Q: What is the target, and where is the site?

A: It is a YqcC-like domain-containing protein from Pseudomonadota, possibly just one domain of it. The site spans helices and loops, mixing aromatic and sulfur-containing side chains with a few charged ones. Every structure and outcome here is computed, not measured.

Q: The target's sequence is MSSSQNVRLLLQQLQQELQAKNMWSALPPDDEAMNSTAPFCCDLMAFESWLQWLFIPRMQAIIDARATLPNSCAIQPMAEMAFREYSINTDSLVTLLGKLDNAINALDYDV

The starting binder, a 74-residue minibinder, is MSEEEIRRRLIERLRVLAAFLKFMSELMGEPGLSDEELEELIDEVADFAVRNGLTEREALRRFVREFRERARRQ

Folding the sequences together gives this model.
């Protein structure tokens, strides 16, 4: 039972889905976008940029270090809110983030 | 739409944002707000937004700014 392997596989699928939807960028957000007065979750940083440049790398680092992940993951509702006005269909991406929420919140570190 | 209904919808969206910001601060190892502090901030921003006619976008921006500022003072 490698609970973190399931999260790792879902993170790989998240990257693949972002790439397939042309939501994966070669250039990171600049420091202004990361530190602006407007939240990256609302206006100034695209939510997919946060996934690519902050969420995925941070999750991979925590898993690689065998550290404890937060068990309060609720990314799917935020994604629904952030993607509401996108012109492309994001249903598969939102579904995948729901699977990530469930997998992260189901991790058991007591065993 | 009544002010009470506007406030209720805004609180619903602020709760989604608050849950996300709490998770993000834990993920990044940065200071955050307690659940009590989050509920207080949600109510304060919703009240302020209704009284001052803020759009949803403006209220969400205010929430993030206040979240970061209050968390840093701890």
């Amino acid at each position: 039972m490698s609970s973190s392997q399931n999260v790792r596989l879902l993170l790989q699928q998240l990257q693949q889905e972002l790439q397939a939807k042309n939501m994966w960028s070669a250039l990171p957000p600049d420091d202004e976008a990361m530190n602006s007065t407007a939240p990256f979750c609302c206006d100034l940083m695209a939510f997919e940029s946060w996934l690519q440049w902050l969420f995925i790398p941070r999750m991979q680092a925590i898993i690689d270090a065998r550290a404890t992940l937060p068990n309060s993951c609720a990314i799917q509702p935020m994604a629904e809110m952030a993607f509401r006005e996108y012109s492309i269909n994001t249903d598969s991406l939102v579904t995948l983030l729901g699977k990530l929420d469930n997998a992260i919140n189901a991790l058991d570190y007591d065993v | 739409m009544s002010e009470e209904e506007i406030r209720r919808r805004l609180i619903e969206r602020l709760r989604v944002l608050a849950a996300f910001l709490k998770f993000m601060s834990e993920l990044m190892g940065e200071p955050g707000l307690s659940d009590e502090e989050l509920e207080e901030l949600i109510d304060e921003v919703a009240d302020f937004a209704v009284r001052n006619g803020l759009t949803e976008r403006e209220a969400l921006r205010r929430f993030v700014r206040e979240f970061r500022e209050r968390a840093r003072r701890q």

How are mutants judged?

A: Each mutant alters the binder and is compared with the baseline, the best design so far.

Q: Does binding survive lysine in place of Leu17 and glycine in place of Glu26? Leu17 grazes target Cys41 and Met78; Glu26 rests on target Pro70 and hydrogen-bonds to Ser72.

A: No, it is predicted to weaken sharply. Lys17 gains a salt bridge to target Asp43, but Gly26 loses the hydrogen bond, and binder Phe20 trades target Phe40 and Phe47 for other neighbors. A charge among greasy groups or a helix-loosening glycine could be responsible.

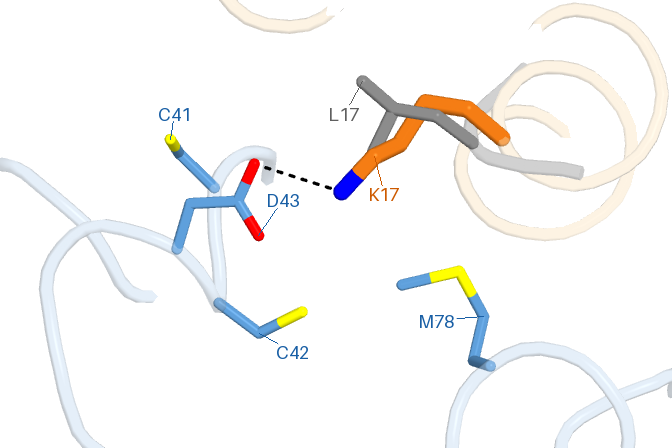
Lysine in place of Leu17 near target Cys41, Asp43 and Met78, with the old side chain gray, the new one orange and target residues blue. In every panel, a dashed line is a polar contact in that particular model; the text follows the consensus of the predictions, so the two can differ.

Q: Would asparagine in place of Met24 and Arg57, arginine in place of Leu27 and histidine in place of Arg68 improve the binder? On the target, Met24 touches Trp50, Arg57 pairs with Asp43, and Arg68 grazes Ser36. Leu27 nestles among the target's Phe55, Arg58, Met59 and Pro70.

A: Probably not; it looks far worse, with no reliable binding arrangement predicted. Arg27 would bring positive charge into a greasy pocket beside target Arg58, though four mutations leave the cause open.

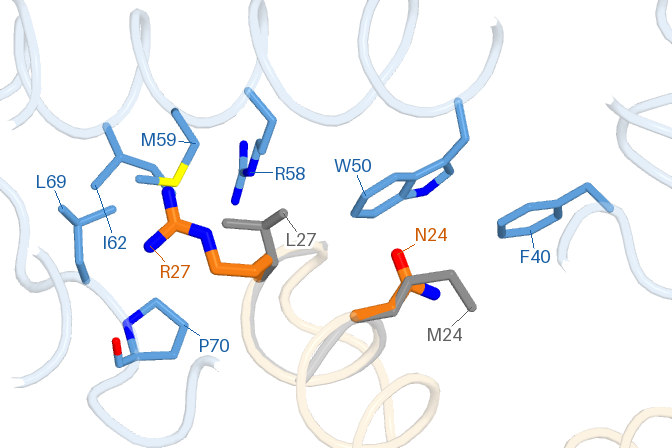
Arginine in place of Leu27 and asparagine in place of Met24, overlaid on the earlier pose near target Trp50, Arg58 and Met59.

Q: Does aspartate in place of that same Leu27, with isoleucine in place of Val64, which touches target Cys41, weaken or strengthen binding?

A: It greatly weakens predicted binding, and the model cannot place the binder with confidence. Burying aspartate's charge seems likelier to hurt than the modest enlargement at 64.

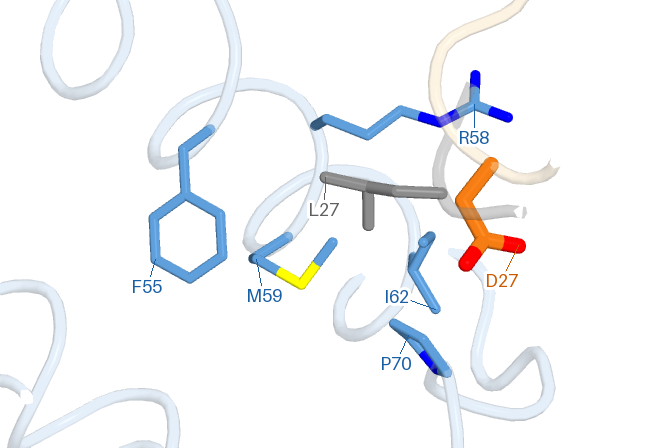
Aspartate in place of Leu27 near target Phe55, Arg58 and Met59.

Q: Where does alanine in place of Glu4, which has no lasting target contact, land relative to the baseline?

A: On par in the predictions. Ala4 also stays clear of the target, so the interface presumably feels little.

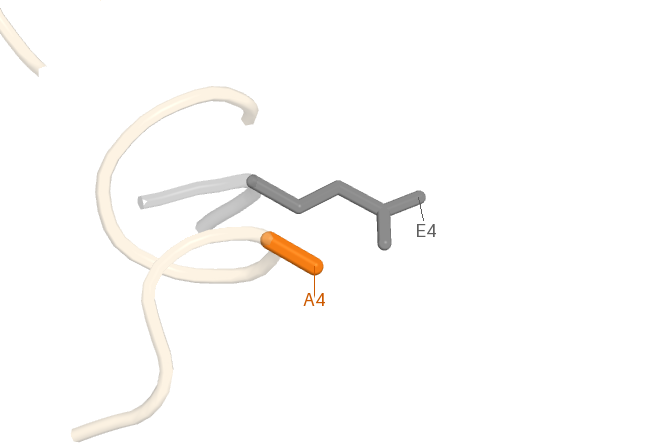
Alanine in place of Glu4, with no target residue close enough to draw.

Q: With alanine in place of Met24 and glutamine in place of Leu60, is the complex more or less stable? Met24 lies against target Trp50, and Leu60 brushes target Met81.

A: More stable, as modelled, so this becomes the baseline. Ala24 grazes target Thr37 and Trp50, while Gln60 still brushes Met81. Binder Met28 now reaches target Leu54, and binder Arg57 hydrogen-bonds to the backbone of target Phe40. A smaller residue at 24 may let the helix settle, but neither mutation appears alone.

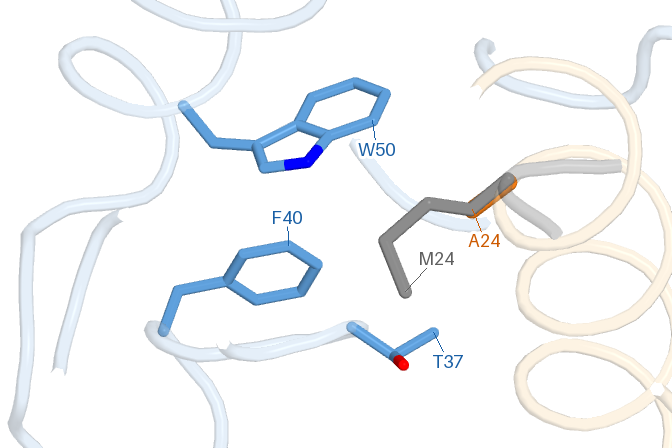
Alanine in place of Met24 near target Thr37, Phe40 and Trp50.

Q: Does binding survive histidine in place of Arg13 and isoleucine in place of Leu17? Arg13 leans on target Met81 near the like-charged Arg84; Leu17 touches target Cys41.

A: Yes, it is predicted to stay intact, and the baseline stands. His13 keeps Met81, and Ile17 touches both Cys41 and Met78 of the target. Preserved packing probably explains the tie.

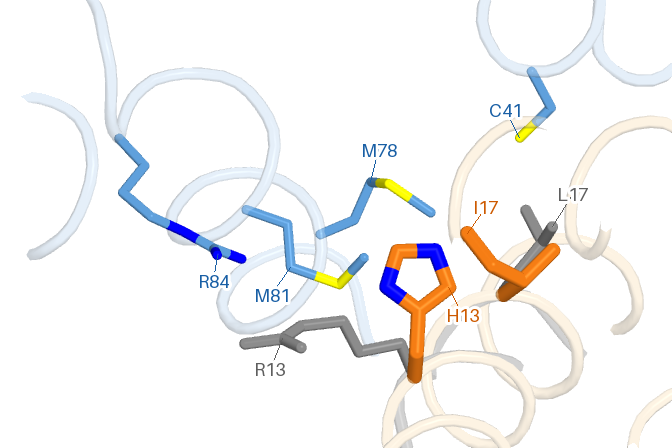
Isoleucine in place of Leu17 and histidine in place of Arg13 near target Cys41, Met78 and Met81.

Q: Would glutamine in place of Phe23 and glycine in place of Ala24 help? Phe23 sits among target Phe55, Pro70, Ser72, Cys73 and Ile75; Ala24 skims target Thr37 and Trp50.

A: Probably not; it looks far worse, and no dependable complex emerges. Glutamine likely fills the ring's space poorly, and glycine may loosen the helix.

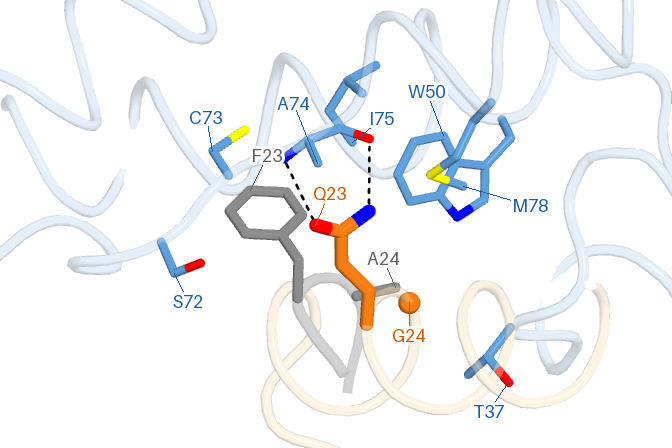
Glutamine in place of Phe23 and glycine in place of Ala24 near target Trp50, Cys73 and Ile75.

Q: Does lysine in place of Arg13, beside target Met81 and Arg84, weaken or strengthen binding?

A: Neither; predicted binding is steady, and Arg13 stays. Lysine reproduces both the packing and the nearby like charge, suggesting that arginine's particular tip is unnecessary.

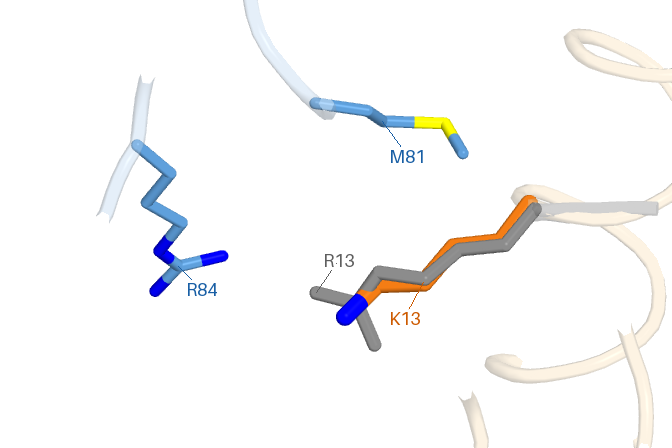
Lysine in place of Arg13 near target Met81 and Arg84.

Q: Where does methionine in place of Phe20 land? The ring contacts target Phe40, Trp50 and Met78.

A: Far below the baseline in the predictions. Met20 touches target Cys42, Phe47 and Trp50, and the binder shifts. Salt bridges form to target Arg84 and Glu85, but binder Arg13 leaves target Met81 and binder Val16 leaves target Pro77. A flexible chain apparently cannot seat the helix as this rigid ring does.

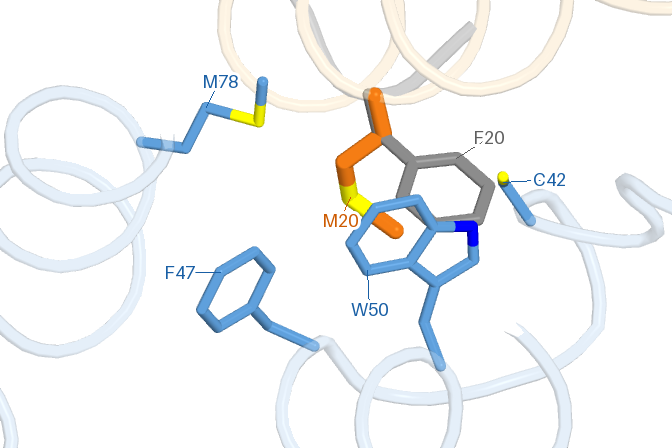
Methionine in place of Phe20 near target Cys42, Phe47 and Trp50, with the old binder overlaid on the new pose.

Q: With arginine in place of Val16 and Glu56, tyrosine in place of Phe20 and glutamine in place of Glu30, is the complex more or less stable? On the target, Val16 covers Pro77, Met78 and Met81, Glu56 pairs with Arg84, Phe20 meets Phe40, Trp50 and Met78, and Glu30 hydrogen-bonds to Thr37.

A: Much less stable, as modelled. Arg56 loses the salt bridge, and Arg16 gives up target Met78 while approaching Arg84. Tyr20 swaps target Phe40 for Phe47, and Gln30 merely rests on Thr37. Charge repulsion plausibly contributes, and tyrosine's hydroxyl may too.

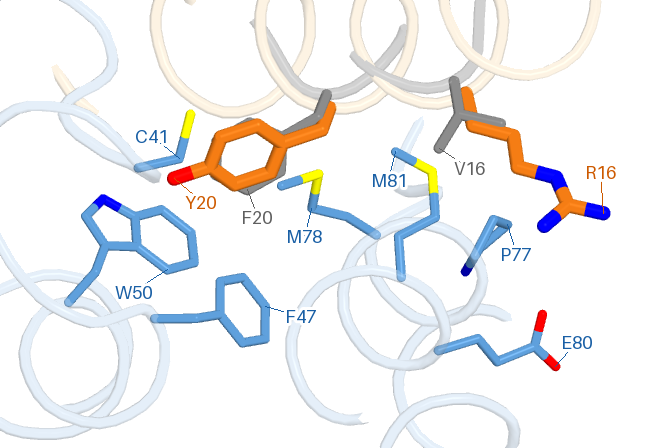
Tyrosine in place of Phe20 and arginine in place of Val16 near target Trp50, Pro77 and Met81.

Q: Does binding survive alanine in place of Glu3, leucine in place of Glu30, lysine in place of Glu44 and glutamate in place of Arg68? Glu3 and Glu44 lack steady target contacts. Glu30 hydrogen-bonds to target Thr37, while Arg68 touches it and bonds to the backbone of target Asn35.

A: Yes, and it is predicted to improve, making this the baseline. Glu68 hydrogen-bonds to target Thr37 and the backbone of Ala38. Binder Leu30, Leu21 and Ala24 gather on target Pro39, while Ala3 and Lys44 stay clear. A better grip on this loop may explain the gain, though no single mutation can claim it.

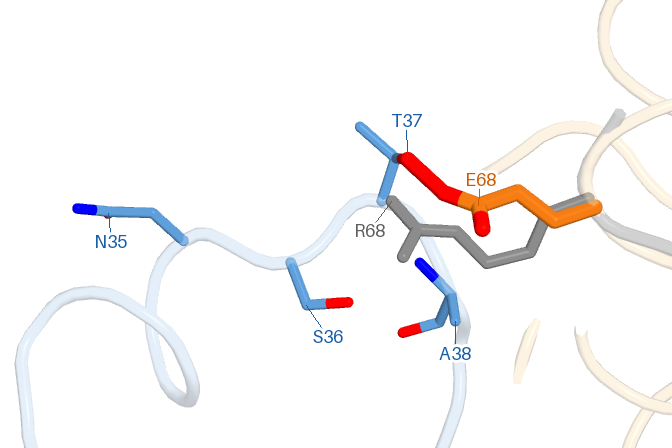
Glutamate in place of Arg68 near target Asn35, Thr37 and Ala38.

Q: Would isoleucine in place of Leu17, leucine in place of Phe20 and arginine in place of Leu21 and Phe23 improve things? On the target, Leu17 touches Met78, Leu21 touches Pro39, Phe20 meets the aromatic cluster around Trp50, and Phe23 fills the pocket by Phe55.

A: Probably not; it looks far worse, without a trustworthy predicted placement. Ile17 is tolerated in an earlier mutant, so suspicion falls on losing both rings and adding two charges.

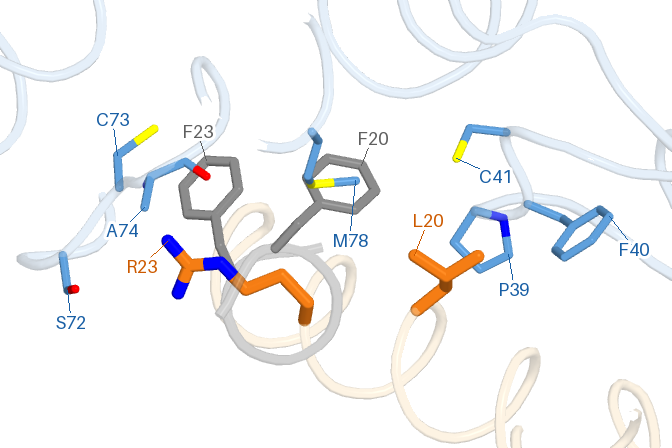
Arginine in place of Phe23 and leucine in place of Phe20 near target Phe40, Cys73 and Met78.

Q: Do phenylalanine in place of Arg13, leucine in place of Phe23, arginine in place of Leu27 and asparagine in place of Gln60 weaken or strengthen binding? Arg13 and Gln60 border target Met81; Phe23 and Leu27 share target Phe55 and Pro70.

A: They greatly weaken predicted binding, leaving the binder's position uncertain. Shrinking one hydrophobic side chain while charging its neighbor probably disrupts their shared pocket.

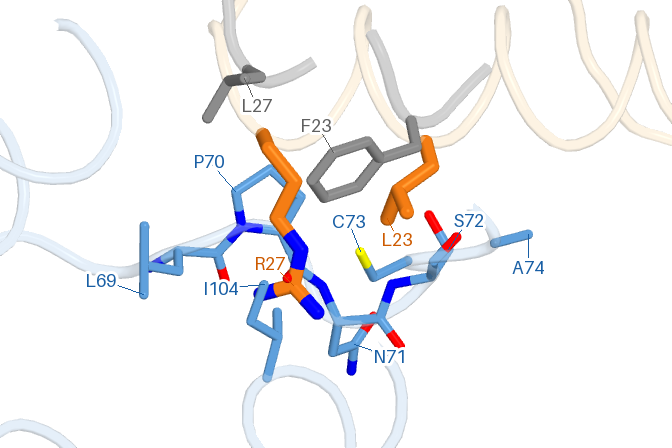
Leucine in place of Phe23 and arginine in place of Leu27, overlaid on the earlier pose near target Pro70, Ser72 and Cys73.

Q: Where does tyrosine in place of Leu27, with lysine in place of Glu68, land? Leu27 contacts target Trp50, Phe55, Arg58, Met59 and Pro70; Glu68 bonds to target Thr37 and Ala38.

A: Far below the baseline, as predicted binding goes. Tyr27 retains only Arg58 and Met59, losing leucine's backbone hydrogen bond to Arg58, and Lys68 lets go of the target. Tyrosine may be too bulky, but the lost loop bonds could also matter.

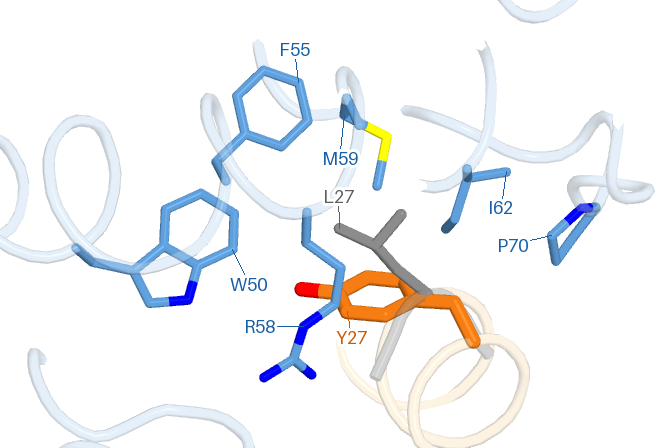
Tyrosine in place of Leu27 near target Phe55, Arg58 and Met59.

Q: With phenylalanine in place of Leu17, which touches target Met78, is the complex more or less stable?

A: Less stable, as modelled. Phe17 adds target Cys41, but binder Arg13 and Val16 lose target Met81, and binder Phe20 loses target Phe47. The larger ring seems to push its neighbors off their contacts.

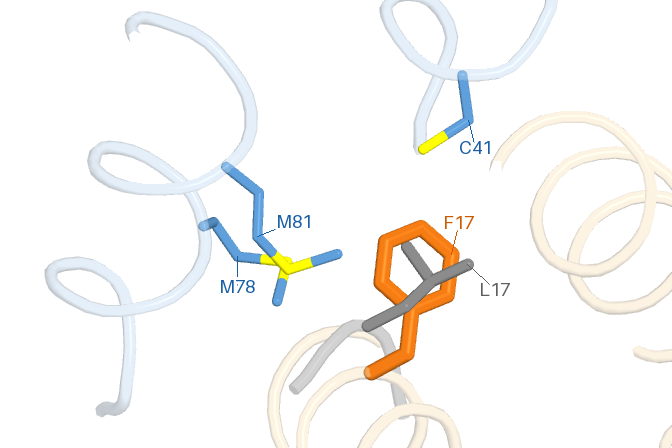
Phenylalanine in place of Leu17 near target Cys41, Met78 and Met81.

Q: Does binding survive phenylalanine in place of Leu38, a second-helix residue with no persistent target contact?

A: Yes, and it is predicted to improve, so this becomes the baseline. Phe38 stays off the target too. Binder Leu17, Phe20 and Leu21 shift toward target Cys41, Ala38 and Thr37, respectively, giving up other contacts. Altered packing within the binder is possible, but the contacts do not explain the gain.

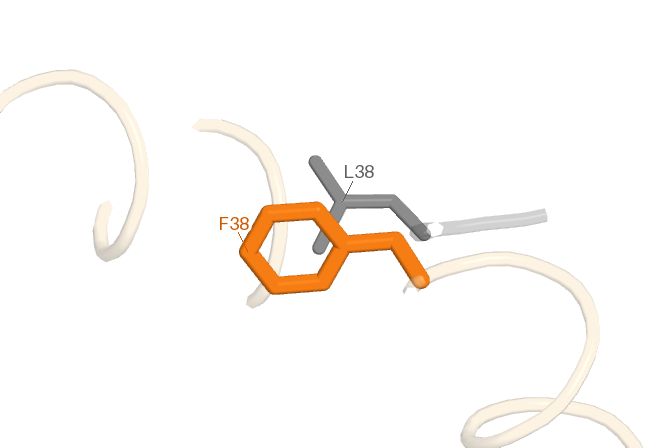
Phenylalanine in place of Leu38, with no target residue close enough to draw.

Q: Would aspartate in place of Glu68 make the binder better? Glu68 now hydrogen-bonds to target Ser36 and the backbone of Thr37.

A: Probably not; it looks worse. Asp68 bonds to Thr37 but misses Ser36. The charge is unchanged, so shorter reach is the likely problem.

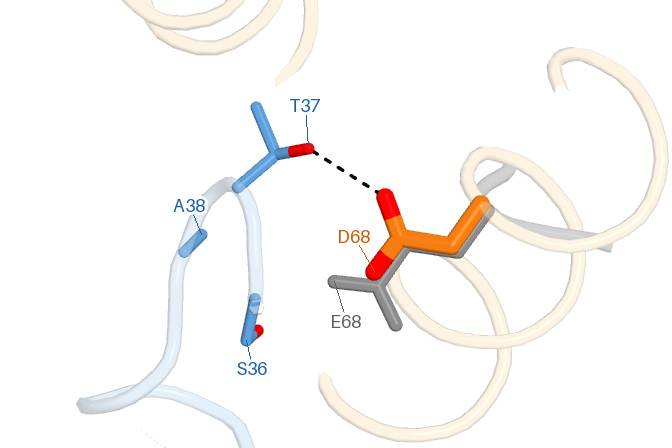
Aspartate in place of Glu68 near target Ser36, Thr37 and Ala38.

Q: Which design is best overall?

A: The Phe38 mutant, which also carries Ala3, Ala24, Leu30, Lys44, Gln60 and Glu68. Its interface is confidently modelled, and it is predicted to be far better than the start. Its sequence is MSAEEIRRRLIERLRVLAAFLKFASELMGLPGLSDEEFEELIDKVADFAVRNGLTEREAQRRFVREFEERARRQ

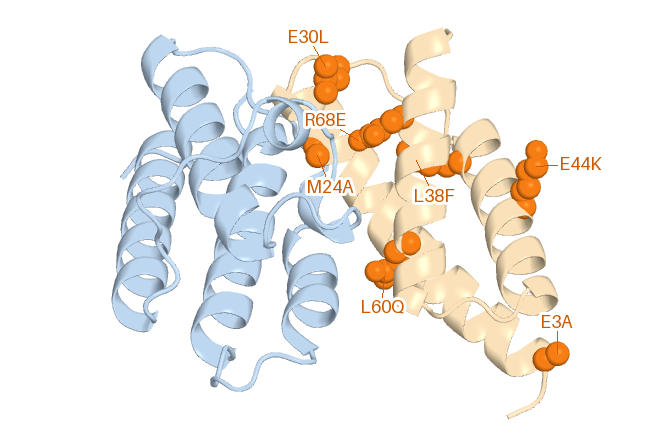
The final complex, with the target pale blue, the binder pale orange and side chains that differ from the start as orange spheres.

Q: What does this target want from a binder?

A: The predictions favor a hydrophobic face on the first helix: Phe20 against target Phe40, Trp50 and Met78, Phe23 and Leu27 around target Phe55 and Pro70, and Val16 over target Pro77 and Met81. Phe20 has the clearest support, since the others change only in combinations. Position 17 suits leucine or isoleucine, 24 accommodates alanine, and 13 accepts arginine, lysine or histidine. Phenylalanine is favored at 38, away from the interface.

On the third helix, the best model pairs Glu56 with target Arg84, and Arg57 and Arg61 with target Asp43. Position 68 favors glutamate over aspartate for reaching the target's Ser36 loop.

The predictions argue against replacing the two interface rings, adding bulk at 17 and, less conclusively, putting charges into the hydrophobic face, tyrosine at 27 or glycine within the first helix.